# Redesigning a nanobody against a DUF427 domain protein

Target, a DUF427 domain-containing protein from Alphaproteobacteria (possibly one domain of it): MTAQCLDKDIKISPIKGRAHVLFDGAEIASSTKAMQLDEPGSPLRIYFPREDIQPSILEETETRTHCPYKGEAWYCTIKTLTATGTDQVWYYPDPCPLVEPIRDMLAFWGDRIEVRLSEV

Starting design, a nanobody (VHH): QVQLVESGGGLVQPGGSLRLSCAASGFTSSINDMYWVRQAPGKGPEWLSHMYGSGSSAKYTDSVKGRFTISRDNAKNTLYLQMNSLKPDDTAVYYCVAREAGPHELFYWGQGTQVTVSS

The predicted pose of the binder on its target:
């Protein structure tokens, strides 16, 4: 069943400067085109264009979750030579209209994940 | 253990009123978003109303706007749905749903309470 899209005061804007993701101490993503998503009552999330992720470290999984504001999230596992981050990456391939600007963009969360912002 | 317990459902005639309650317990952090969702036989779930921002914001789907009122008592962790001007089409199982802030979209559902609107 296609889920409803509910309303919430979510704000999405381009980041200023550069966003980075470190996994297990190594940089796996770096972008000046990432989007900042500010959802009331939730931590700030940074969404990265897929092209800005290190190639071949992501493995699609069958995990799905549903957000009534954003739609169905699809997940990836991070696999590097030294560590695995199960389902620590998600994206919305068919997002709710409210969050269209983050379509297919990747967010990161979990153990050994660090998201940083820096000036260019 | 996280628990959501609904009460207040029952049989009512068209035009009548019911008030649903949902007692929430077992959360380790503040509950930010809470929802009422109904499911009629043979239909998908319909998300009717929700509150966020610790209960300061309330939203409604068009089918219930003006007839249903969501409210919340944060001291008791209790969500309410006042349902007025009930119609046969409102017949459904009504679920309380809570979203816990955390790594991702973690939702808890109550067991539901039956509402039947019939003459």
């Amino acid at each position: 069943m296609t889920a409803q899209c509910l309303d919430k005061d979510i704000k999405i804007s381009p980041i200023k400067g550069r966003a980075h993701v470190l996994f297990d101490g190594a940089e796996i993503a770096s972008s000046t085109k990432a989007m900042q998503l500010d959802e009331p009552g939730s931590p700030l999330r940074i969404y990265f264009p897929r092209e800005d992720i290190q190639p071949s470290i992501l493995e699609e999984t069958e995990t799905r979750t549903h957000c009534p504001y954003k739609g169905e999230a699809w997940y990836c596992t991070i696999k590097t030579l030294t560590a695995t981050g199960t389902d620590q990456v998600w994206y919305y391939p068919d997002p709710c209209p409210l969050v269209e600007p983050i379509r297919d963009m990747l967010a990161f969360w979990g153990d050994r994940i660090e998201v940083r912002l820096s000036e260019v | 253990q996280v628990q959501l317990v609904e009460s207040g459902g029952g049989l009512v005639q068209p035009g009548g009123s019911l008030r649903l309650s949902c007692a929430a317990s077992g959360f380790t952090s503040s509950i930010n978003d809470m929802y009422w969702v109904r499911q009629a036989p043979g239909k998908g779930p319909e998300w009717l109303s929700h509150m966020y921002g610790s209960g300061s914001s309330a939203k409604y789907t068009d089918s219930v706007k003006g007839r249903f009122t969501i409210s919340r008592d944060n001291a008791k962790n209790t969500l309410y749905l006042q349902m007025n001007s009930l119609k046969p089409d409102d017949t459904a199982v009504y679920y309380c749903v809570a979203r816990e802030a955390g790594p991702h979209e973690l939702f808890y559902w109550g067991q539901g309470t039956q509402v039947t609107v019939s003459s």

Every structure and every binding effect described here is a computer prediction, and nothing has been measured. Binder residues are numbered sequentially along the chain shown, not by an antibody scheme.

The site on the target combines strands and loops. Its strands present Arg45, Thr65, His66, Cys67, Lys70, Tyr75 and Trp90. Its loops add Leu6, a charged stretch of Asp7, Lys8 and Asp9, then Glu39 to Pro43, Pro68, Tyr69, Tyr92 and Trp109. A binder therefore meets greasy and aromatic surface interspersed with charges of both signs.

In the starting design, CDR1 places Asp33 in a salt bridge with the target's Lys8 and Tyr35 against its Leu6, Pro68 and Tyr69. In CDR2, His50 sits on Leu6 and Tyr69, Tyr52 on Lys8 and Pro40, and Lys59 pairs with Asp7. CDR3 contributes Arg99, which pairs with Glu39, Pro103 against Trp109, His104 against Tyr75, and Glu105, which pairs with Lys70.

## Glutamate in place of Asp33

The first variant carries a single mutation in CDR1, glutamate in place of Asp33. It scores far below the starting design, which remains the running best. Asp33 forms a salt bridge with the target's Lys8 and hydrogen-bonds to Tyr69 while lying against its ring, although the target's Glu39, of like charge, is close by. With glutamate the model gives no reliable placement, so the new contacts cannot be read. The charge is unchanged, so the likely problem is the longer side chain.

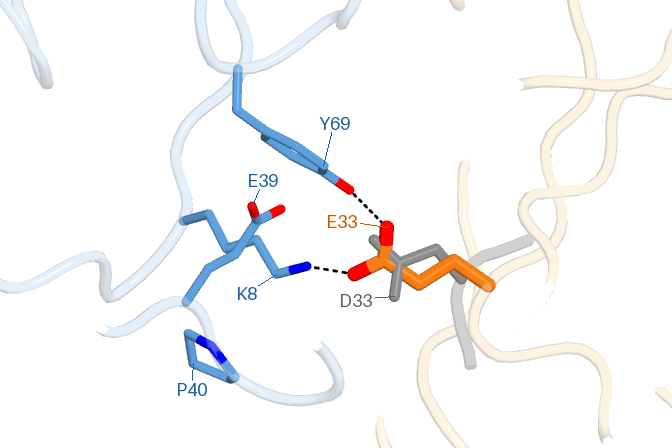
Close-up of glutamate in place of Asp33, with the old side chain in gray, the new one in orange and the target's Lys8, Glu39, Pro40 and Tyr69 in blue. Here and below, any dashes link polar atoms that lie close in one sampled model; the description keeps to bonds found in a majority of the models.

## Glutamate in place of Gly102

Here glutamate takes the place of Gly102, in CDR3. Computed binding goes up, and the mutation is carried forward into a new running best. Gly102 has only marginal contact with the target's Arg45. Glu102 forms a salt bridge with that arginine and also rests against Pro43. A negative side chain facing a positive one is probably what helps, and since this is the only change, the gain belongs to it.

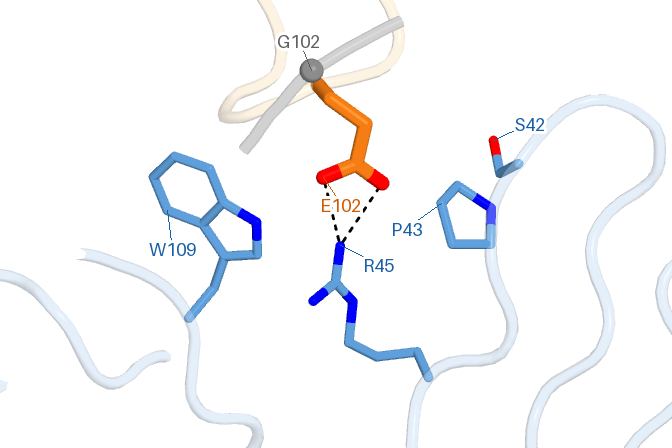
Close-up of glutamate in place of Gly102, with the target's Ser42, Pro43, Arg45 and Trp109.

## Alanine in place of Tyr35, arginine in place of Ser57

This variant pairs a CDR1 mutation, alanine in place of Tyr35, with a CDR2 mutation, arginine in place of Ser57. Together they are computed to be unfavorable, and the running best is unchanged. Tyr35 covers the target's Leu6, Pro68 and Tyr69 and hydrogen-bonds to Tyr69; Ala35 keeps no lasting contact. Arg57 does gain a salt bridge with the target's Asp9, but the binder's Lys59 loses its own salt bridge there. The lost aromatic surface probably outweighs the new charge pair, though the two mutations are not separated.

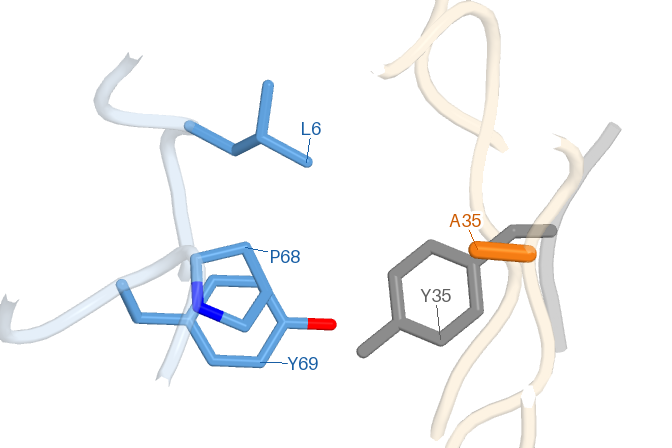
Close-up of alanine in place of Tyr35, with the target's Leu6, Pro68 and Tyr69.

## Asparagine in place of Tyr35, leucine in place of Glu102, glycine in place of Glu105

Three mutations come together: asparagine in place of Tyr35 in CDR1, and leucine in place of Glu102 and glycine in place of Glu105 in CDR3. The variant scores far below the running best and is dropped. Before the change, Tyr35 covers Leu6, Pro68 and Tyr69, Glu102 pairs with Arg45, and Glu105 lies along the target's Thr65, His66 and Cys67. Afterwards the complex has no dependable predicted arrangement. The mutations remove an aromatic ring and two negative charges, a plausible cause, but blame cannot be divided among them.

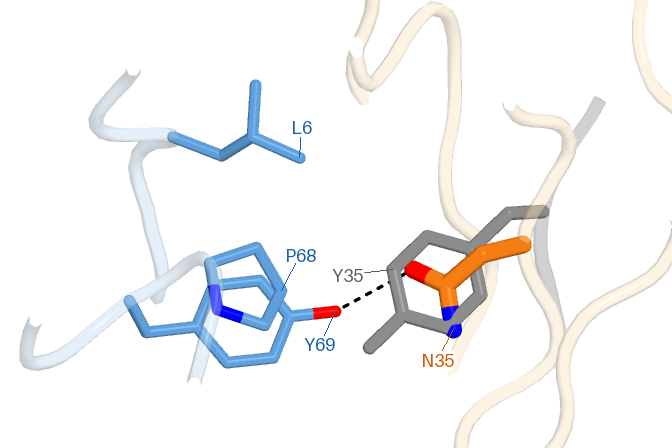
Close-up of asparagine in place of Tyr35, with the target's Leu6, Pro68 and Tyr69.

## Arginine in place of Ser54, phenylalanine in place of His104, arginine in place of Leu106

This variant has arginine in place of Ser54 in CDR2, and phenylalanine in place of His104 and arginine in place of Leu106 in CDR3. It scores above the running best and replaces it, with all three mutations kept. His104 has no stable contact in the previous best, whereas Phe104 reaches the target's Thr63, Tyr75, Asp87 and Trp109. Neither new arginine touches the target steadily, and nor did the residues they replace. An aromatic side chain among aromatic neighbors is the likeliest source of the gain, but the arginines' share remains unknown.

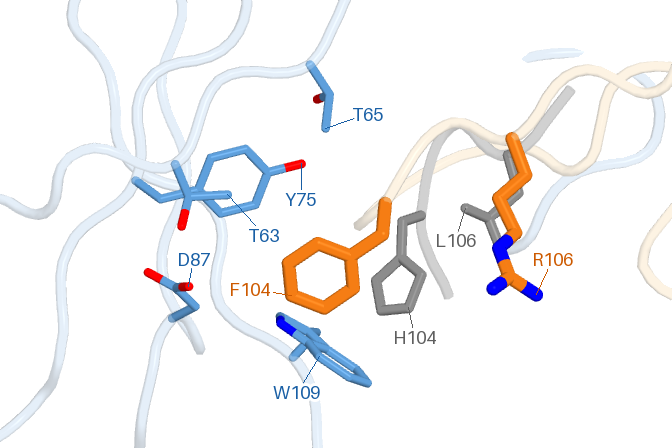
Close-up of phenylalanine in place of His104 and arginine in place of Leu106, with the target's Thr63, Thr65, Tyr75, Asp87 and Trp109.

## Histidine in place of Ala101, tryptophan in place of Glu102, threonine in place of Phe107

All three mutations lie in CDR3: histidine in place of Ala101, tryptophan in place of Glu102 and threonine in place of Phe107. Computed binding goes down sharply, and the running best stands. His101 settles on the target's Ser42, where alanine made little contact. Glu102 had a salt bridge with Lys70 and lay against Trp90; Trp102 gives these up for Pro43 and Trp109. Phe107 loses its place on Pro68 when it becomes threonine. The loss of a charge facing Lys70 may weigh most, but the set cannot be untangled.

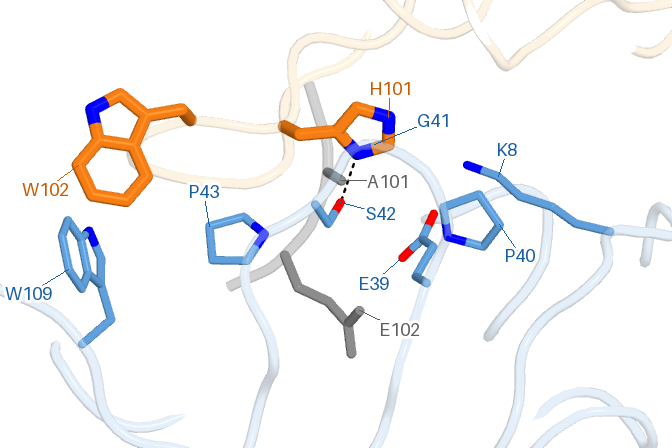
Close-up of tryptophan in place of Glu102 and histidine in place of Ala101, the old binder laid onto the new pose, with the target's Lys8, Glu39, Pro40, Gly41, Ser42, Pro43 and Trp109.

## Arginine in place of Asn32, glycine in place of Phe104, aspartate in place of Glu105

This variant combines arginine in place of Asn32 in CDR1 with glycine in place of Phe104 and aspartate in place of Glu105 in CDR3. It is computed to be strongly unfavorable and goes no further. Arg32 hydrogen-bonds to the backbone of the target's Gly41, so that end keeps a contact. Gly104, however, loses everything Phe104 held, from Thr63 to Trp109, and Asp105 retains only a slight touch on Cys67. The missing aromatic side chain is the most evident loss, though the other mutations may contribute.

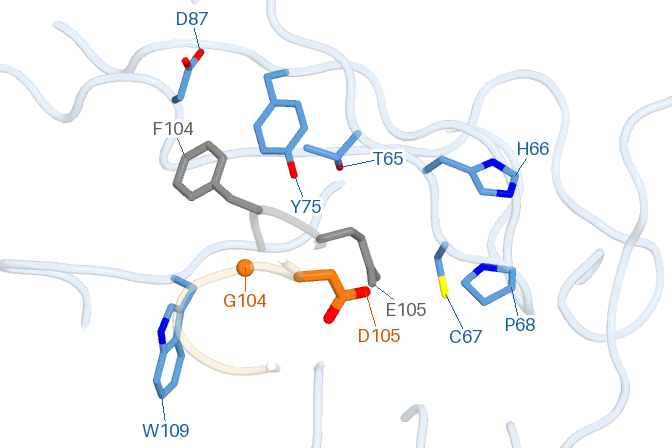
Close-up of glycine in place of Phe104 and aspartate in place of Glu105, with the target's Thr65, His66, Cys67, Pro68, Tyr75, Asp87 and Trp109.

## Tyrosine in place of Arg99 and Ala101, aspartate in place of Glu105

Three CDR3 mutations arrive together: tyrosine in place of Arg99, tyrosine in place of Ala101 and aspartate in place of Glu105. Computed binding goes up, and this variant becomes the running best. Arg99 paired with the target's Glu39 but sat near the like charges of Lys8 and Lys70; Tyr99 instead lies on Cys67, Pro68 and Tyr69. Tyr101 covers Ser42 and Pro43. Asp105 now hydrogen-bonds to Thr65 and to the backbone of His66, contacts it lacked in the preceding variant. Aromatic surface probably suits this part of the site better than another positive charge, but no single mutation can claim the gain.

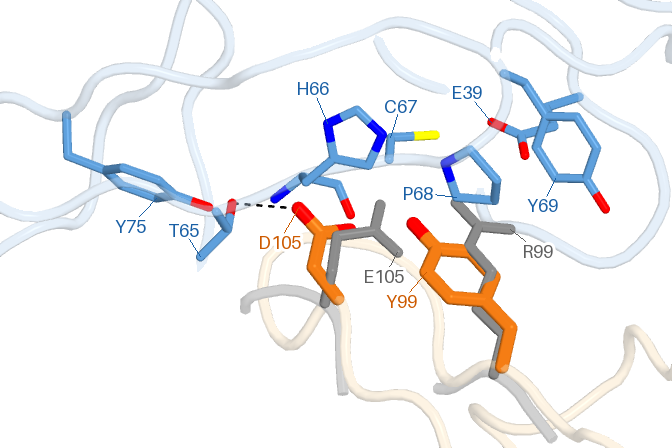
Close-up of tyrosine in place of Arg99 and aspartate in place of Glu105, with the target's Glu39, Thr65, His66, Cys67, Pro68, Tyr69 and Tyr75.

## Glutamate in place of Asp33, in the new background

The first mutation returns, now in a different CDR3 context: glutamate in place of Asp33. Again it scores far below the running best, and aspartate stays. This time the placement can be read, and Glu33 reproduces the contacts of Asp33, including the salt bridge with Lys8 and the hydrogen bond to Tyr69. Nearby, the binder's His50 loses Leu6 and its Tyr99 loses Tyr69. Those losses hint that the longer acid disturbs its neighbors, but the contacts do not fully explain so large a drop.

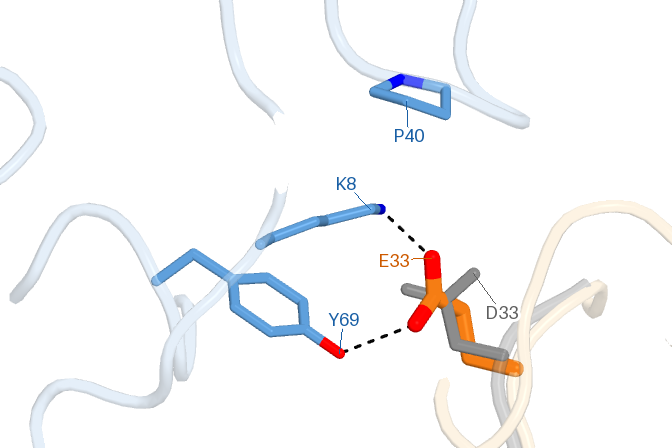
Close-up of glutamate in place of Asp33 in the newer background, with the target's Lys8, Pro40 and Tyr69.

## Proline in place of Gly53, lysine in place of Tyr99, aspartate in place of Glu102

This variant places proline at Gly53 in CDR2, and in CDR3 lysine in place of Tyr99 and aspartate in place of Glu102. It is computed to be far less favorable than the running best, which is retained. Gly53 only grazes the target's Pro40. Tyr99 covers Cys67, Pro68 and Tyr69, while Glu102 forms salt bridges with Arg45 and Lys70 and rests on Trp90. The model finds no trustworthy placement for the mutated binder. Lysine brings a positive charge back toward Lys8 and Lys70, a possible cause, but the mutations are not tested apart.

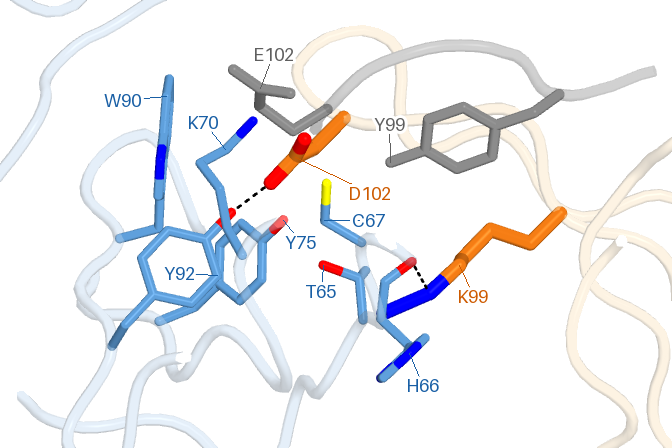
Close-up of aspartate in place of Glu102 and lysine in place of Tyr99, with the target's Thr65, His66, Cys67, Lys70, Tyr75, Trp90 and Tyr92.

## Glycine in place of Tyr35

A lone CDR1 mutation puts glycine in place of Tyr35. The variant scores far below the running best, so tyrosine remains. Tyr35 lies on the target's Leu6 and Tyr69 and hydrogen-bonds to Tyr69; Gly35 has no stable contact at all. A new hydrogen bond from the binder's Glu102 to the target's Tyr92 does not make up for it. With nothing else changed, the drop can be assigned to this position, most likely because the aromatic side chain is gone.

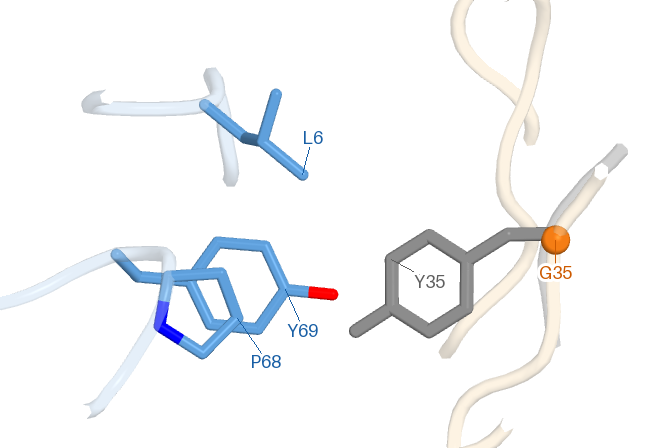
Close-up of glycine in place of Tyr35, with the target's Leu6, Pro68 and Tyr69.

## Tryptophan in place of Asp33, phenylalanine in place of Tyr52, leucine in place of Tyr101

The mutations here are tryptophan in place of Asp33 in CDR1, phenylalanine in place of Tyr52 in CDR2 and leucine in place of Tyr101 in CDR3. Computed binding goes down by a large margin, and none is kept. Asp33 pairs with Lys8, Tyr52 hydrogen-bonds to Asp9 and its backbone, and Tyr101 covers Ser42 and Pro43. The new complex cannot be placed with confidence. Tryptophan has no charge to offer Lys8, and phenylalanine has no hydroxyl for Asp9, so lost polar pairing is a reasonable inference for the group as a whole.

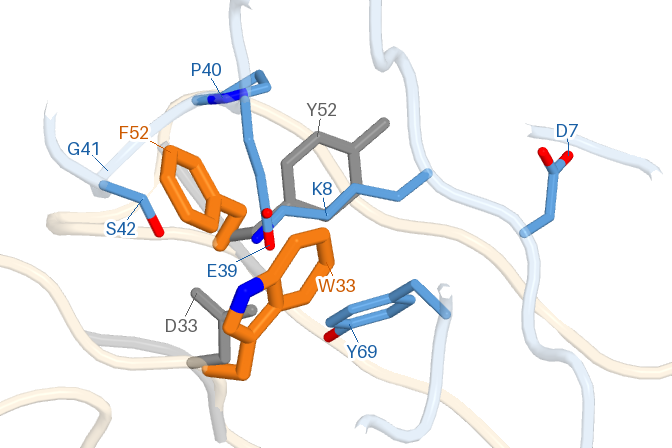
Close-up of tryptophan in place of Asp33 and phenylalanine in place of Tyr52, the variant laid onto the earlier design's pose, with the target's Asp7, Lys8, Glu39, Pro40, Gly41, Ser42 and Tyr69.

## Leucine in place of His50

One CDR2 mutation is made, leucine in place of His50. It is computed to be unfavorable, by a clear but not extreme margin, and histidine is retained. His50 lies on the target's Leu6 and Tyr69 and hydrogen-bonds to the backbone of Asp7. Leu50 keeps only Tyr69. Leucine's side chain cannot hydrogen-bond, which probably accounts for part of the loss.

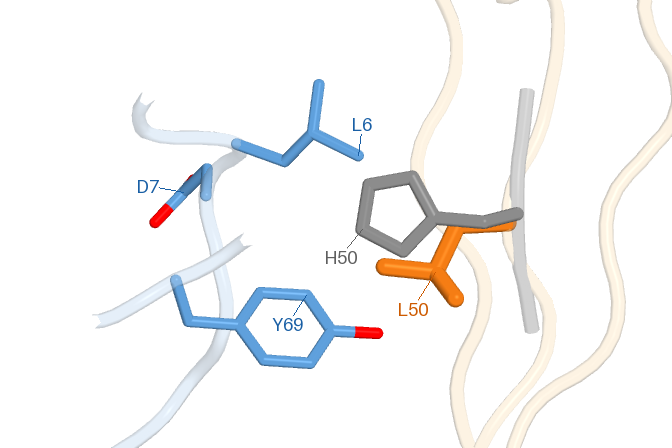
Close-up of leucine in place of His50, with the target's Leu6, Asp7 and Tyr69.

## Threonine in place of Pro103

In CDR3, threonine takes the place of Pro103, with no other change. The variant scores far below the running best, and proline stays. Pro103 nestles among the target's Tyr75, Trp90 and Trp109, and its backbone hydrogen-bonds to Tyr75. With threonine, no reliable arrangement emerges. Threonine is more polar than proline, which may suit these aromatic rings less well.

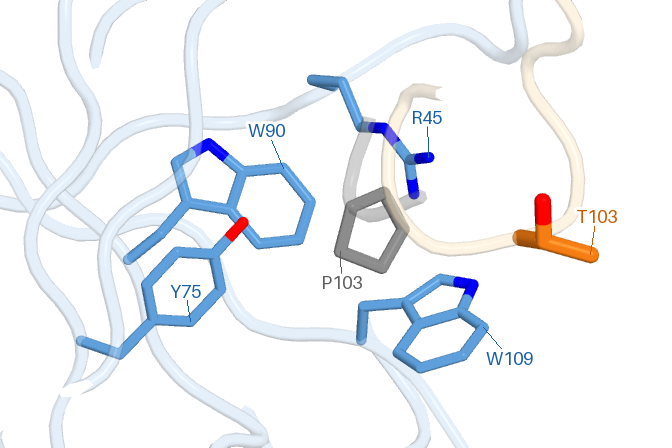
Close-up of threonine in place of Pro103, the variant laid onto the earlier design's pose, with the target's Arg45, Tyr75, Trp90 and Trp109.

## Valine in place of Gly53, asparagine in place of Asp105

This variant joins valine in place of Gly53 in CDR2 to asparagine in place of Asp105 in CDR3. It scores above the running best and takes over that role, with both mutations kept. Val53 now rests on the target's Pro40, which glycine only grazed. Asn105 keeps the hydrogen bond to Thr65 and adds contact with Cys67, but gives up the one to the backbone of His66. Elsewhere, the binder's Glu102 exchanges its salt bridge with Arg45 for a hydrogen bond to Tyr92. Valine's added greasy surface against a proline is a likely help, though the two mutations are not separated.

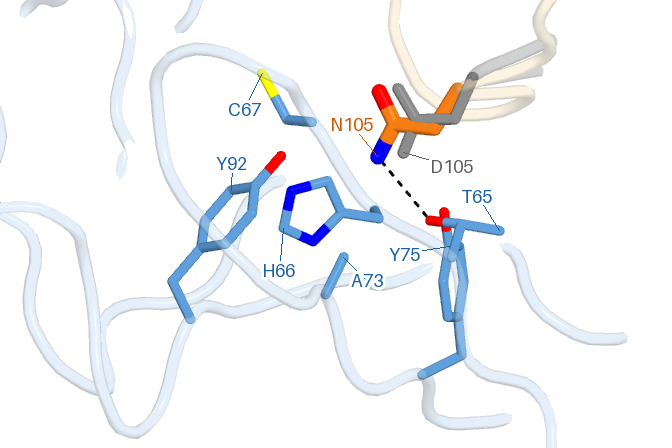
Close-up of asparagine in place of Asp105, with the target's Thr65, His66, Cys67, Ala73, Tyr75 and Tyr92.

## Alanine in place of Lys59, arginine in place of Phe104

Alanine replaces Lys59, at the end of CDR2, and arginine replaces Phe104, in CDR3. The pair is computed to be strongly unfavorable, and the running best is left as it was. Lys59 holds salt bridges with the target's Asp7 and Asp9; Ala59 reaches neither. Phe104 lies on Trp109, while Arg104 merely brushes Thr65. Losing a positive charge opposite two acids probably hurts, as may losing the aromatic side chain, but their shares are unknown.

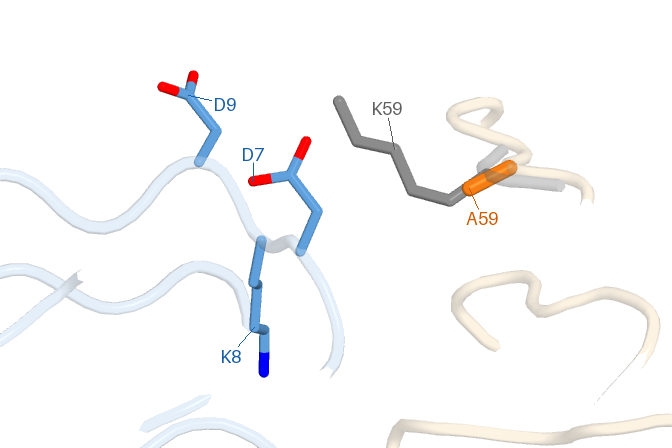
Close-up of alanine in place of Lys59, with the target's Asp7, Lys8 and Asp9.

## The final design

The overall best is the variant with Val53 and Asn105, which also carries Arg54, Tyr99, Tyr101, Glu102, Phe104 and Arg106 from earlier rounds. It scores far above the starting design, and its predicted interface is confident.

Final design: QVQLVESGGGLVQPGGSLRLSCAASGFTSSINDMYWVRQAPGKGPEWLSHMYVRGSSAKYTDSVKGRFTISRDNAKNTLYLQMNSLKPDDTAVYYCVAYEYEPFNRFYWGQGTQVTVSS

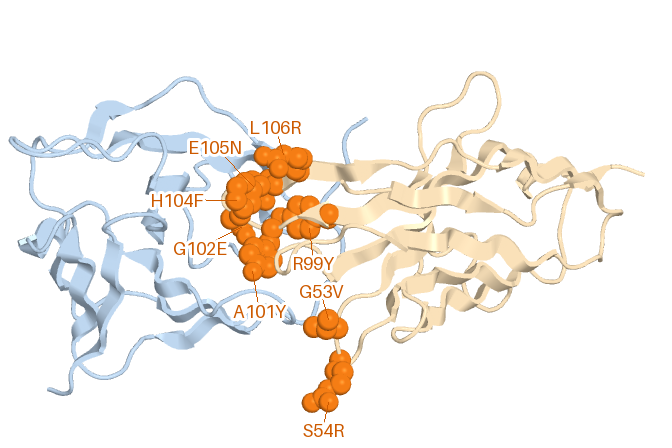
The whole final complex, with the target in pale blue, the binder in pale orange and the side chains that differ from the starting design as orange spheres.

## What this target wants from a binder

The predictions are clearest where a mutation was tried alone. At position 33 they favor aspartate, facing Lys8 and Tyr69; glutamate fails twice despite having the same charge, so size appears to matter as well as sign. Position 35 calls for tyrosine against Leu6 and Tyr69, and glycine alone is enough to cause a large predicted loss. Position 50 prefers histidine to leucine, and position 103 prefers proline to threonine beside Tyr75, Trp90 and Trp109. Glutamate at 102 improves on glycine near Arg45 and Lys70. Leucine, tryptophan and aspartate there appear only in losing combinations, so they are doubtful rather than excluded.

Other preferences rest on grouped mutations. Aromatic side chains look suitable at 99, over Cys67, Pro68 and Tyr69; at 101, beside Ser42 and Pro43; and at 104, near Trp109. Lysine at 99, and glycine or arginine at 104, occur only in variants that score far lower. Position 105 seems to want a small polar side chain near Thr65 and His66: asparagine is in the best design, while aspartate appears in both a gain and a loss. Valine at 53 may help against Pro40, and a positive charge at 59 fits Asp7 and Asp9. The arginines at 54 and 106 make no steady contact, so their value is unresolved.

Overall, the predictions favor keeping the acid at 33 short, keeping aromatic surface over the target's greasy patches, and matching charges to Lys8, Lys70 and the Asp7 and Asp9 pair. They advise against trimming Tyr35 or replacing Pro103.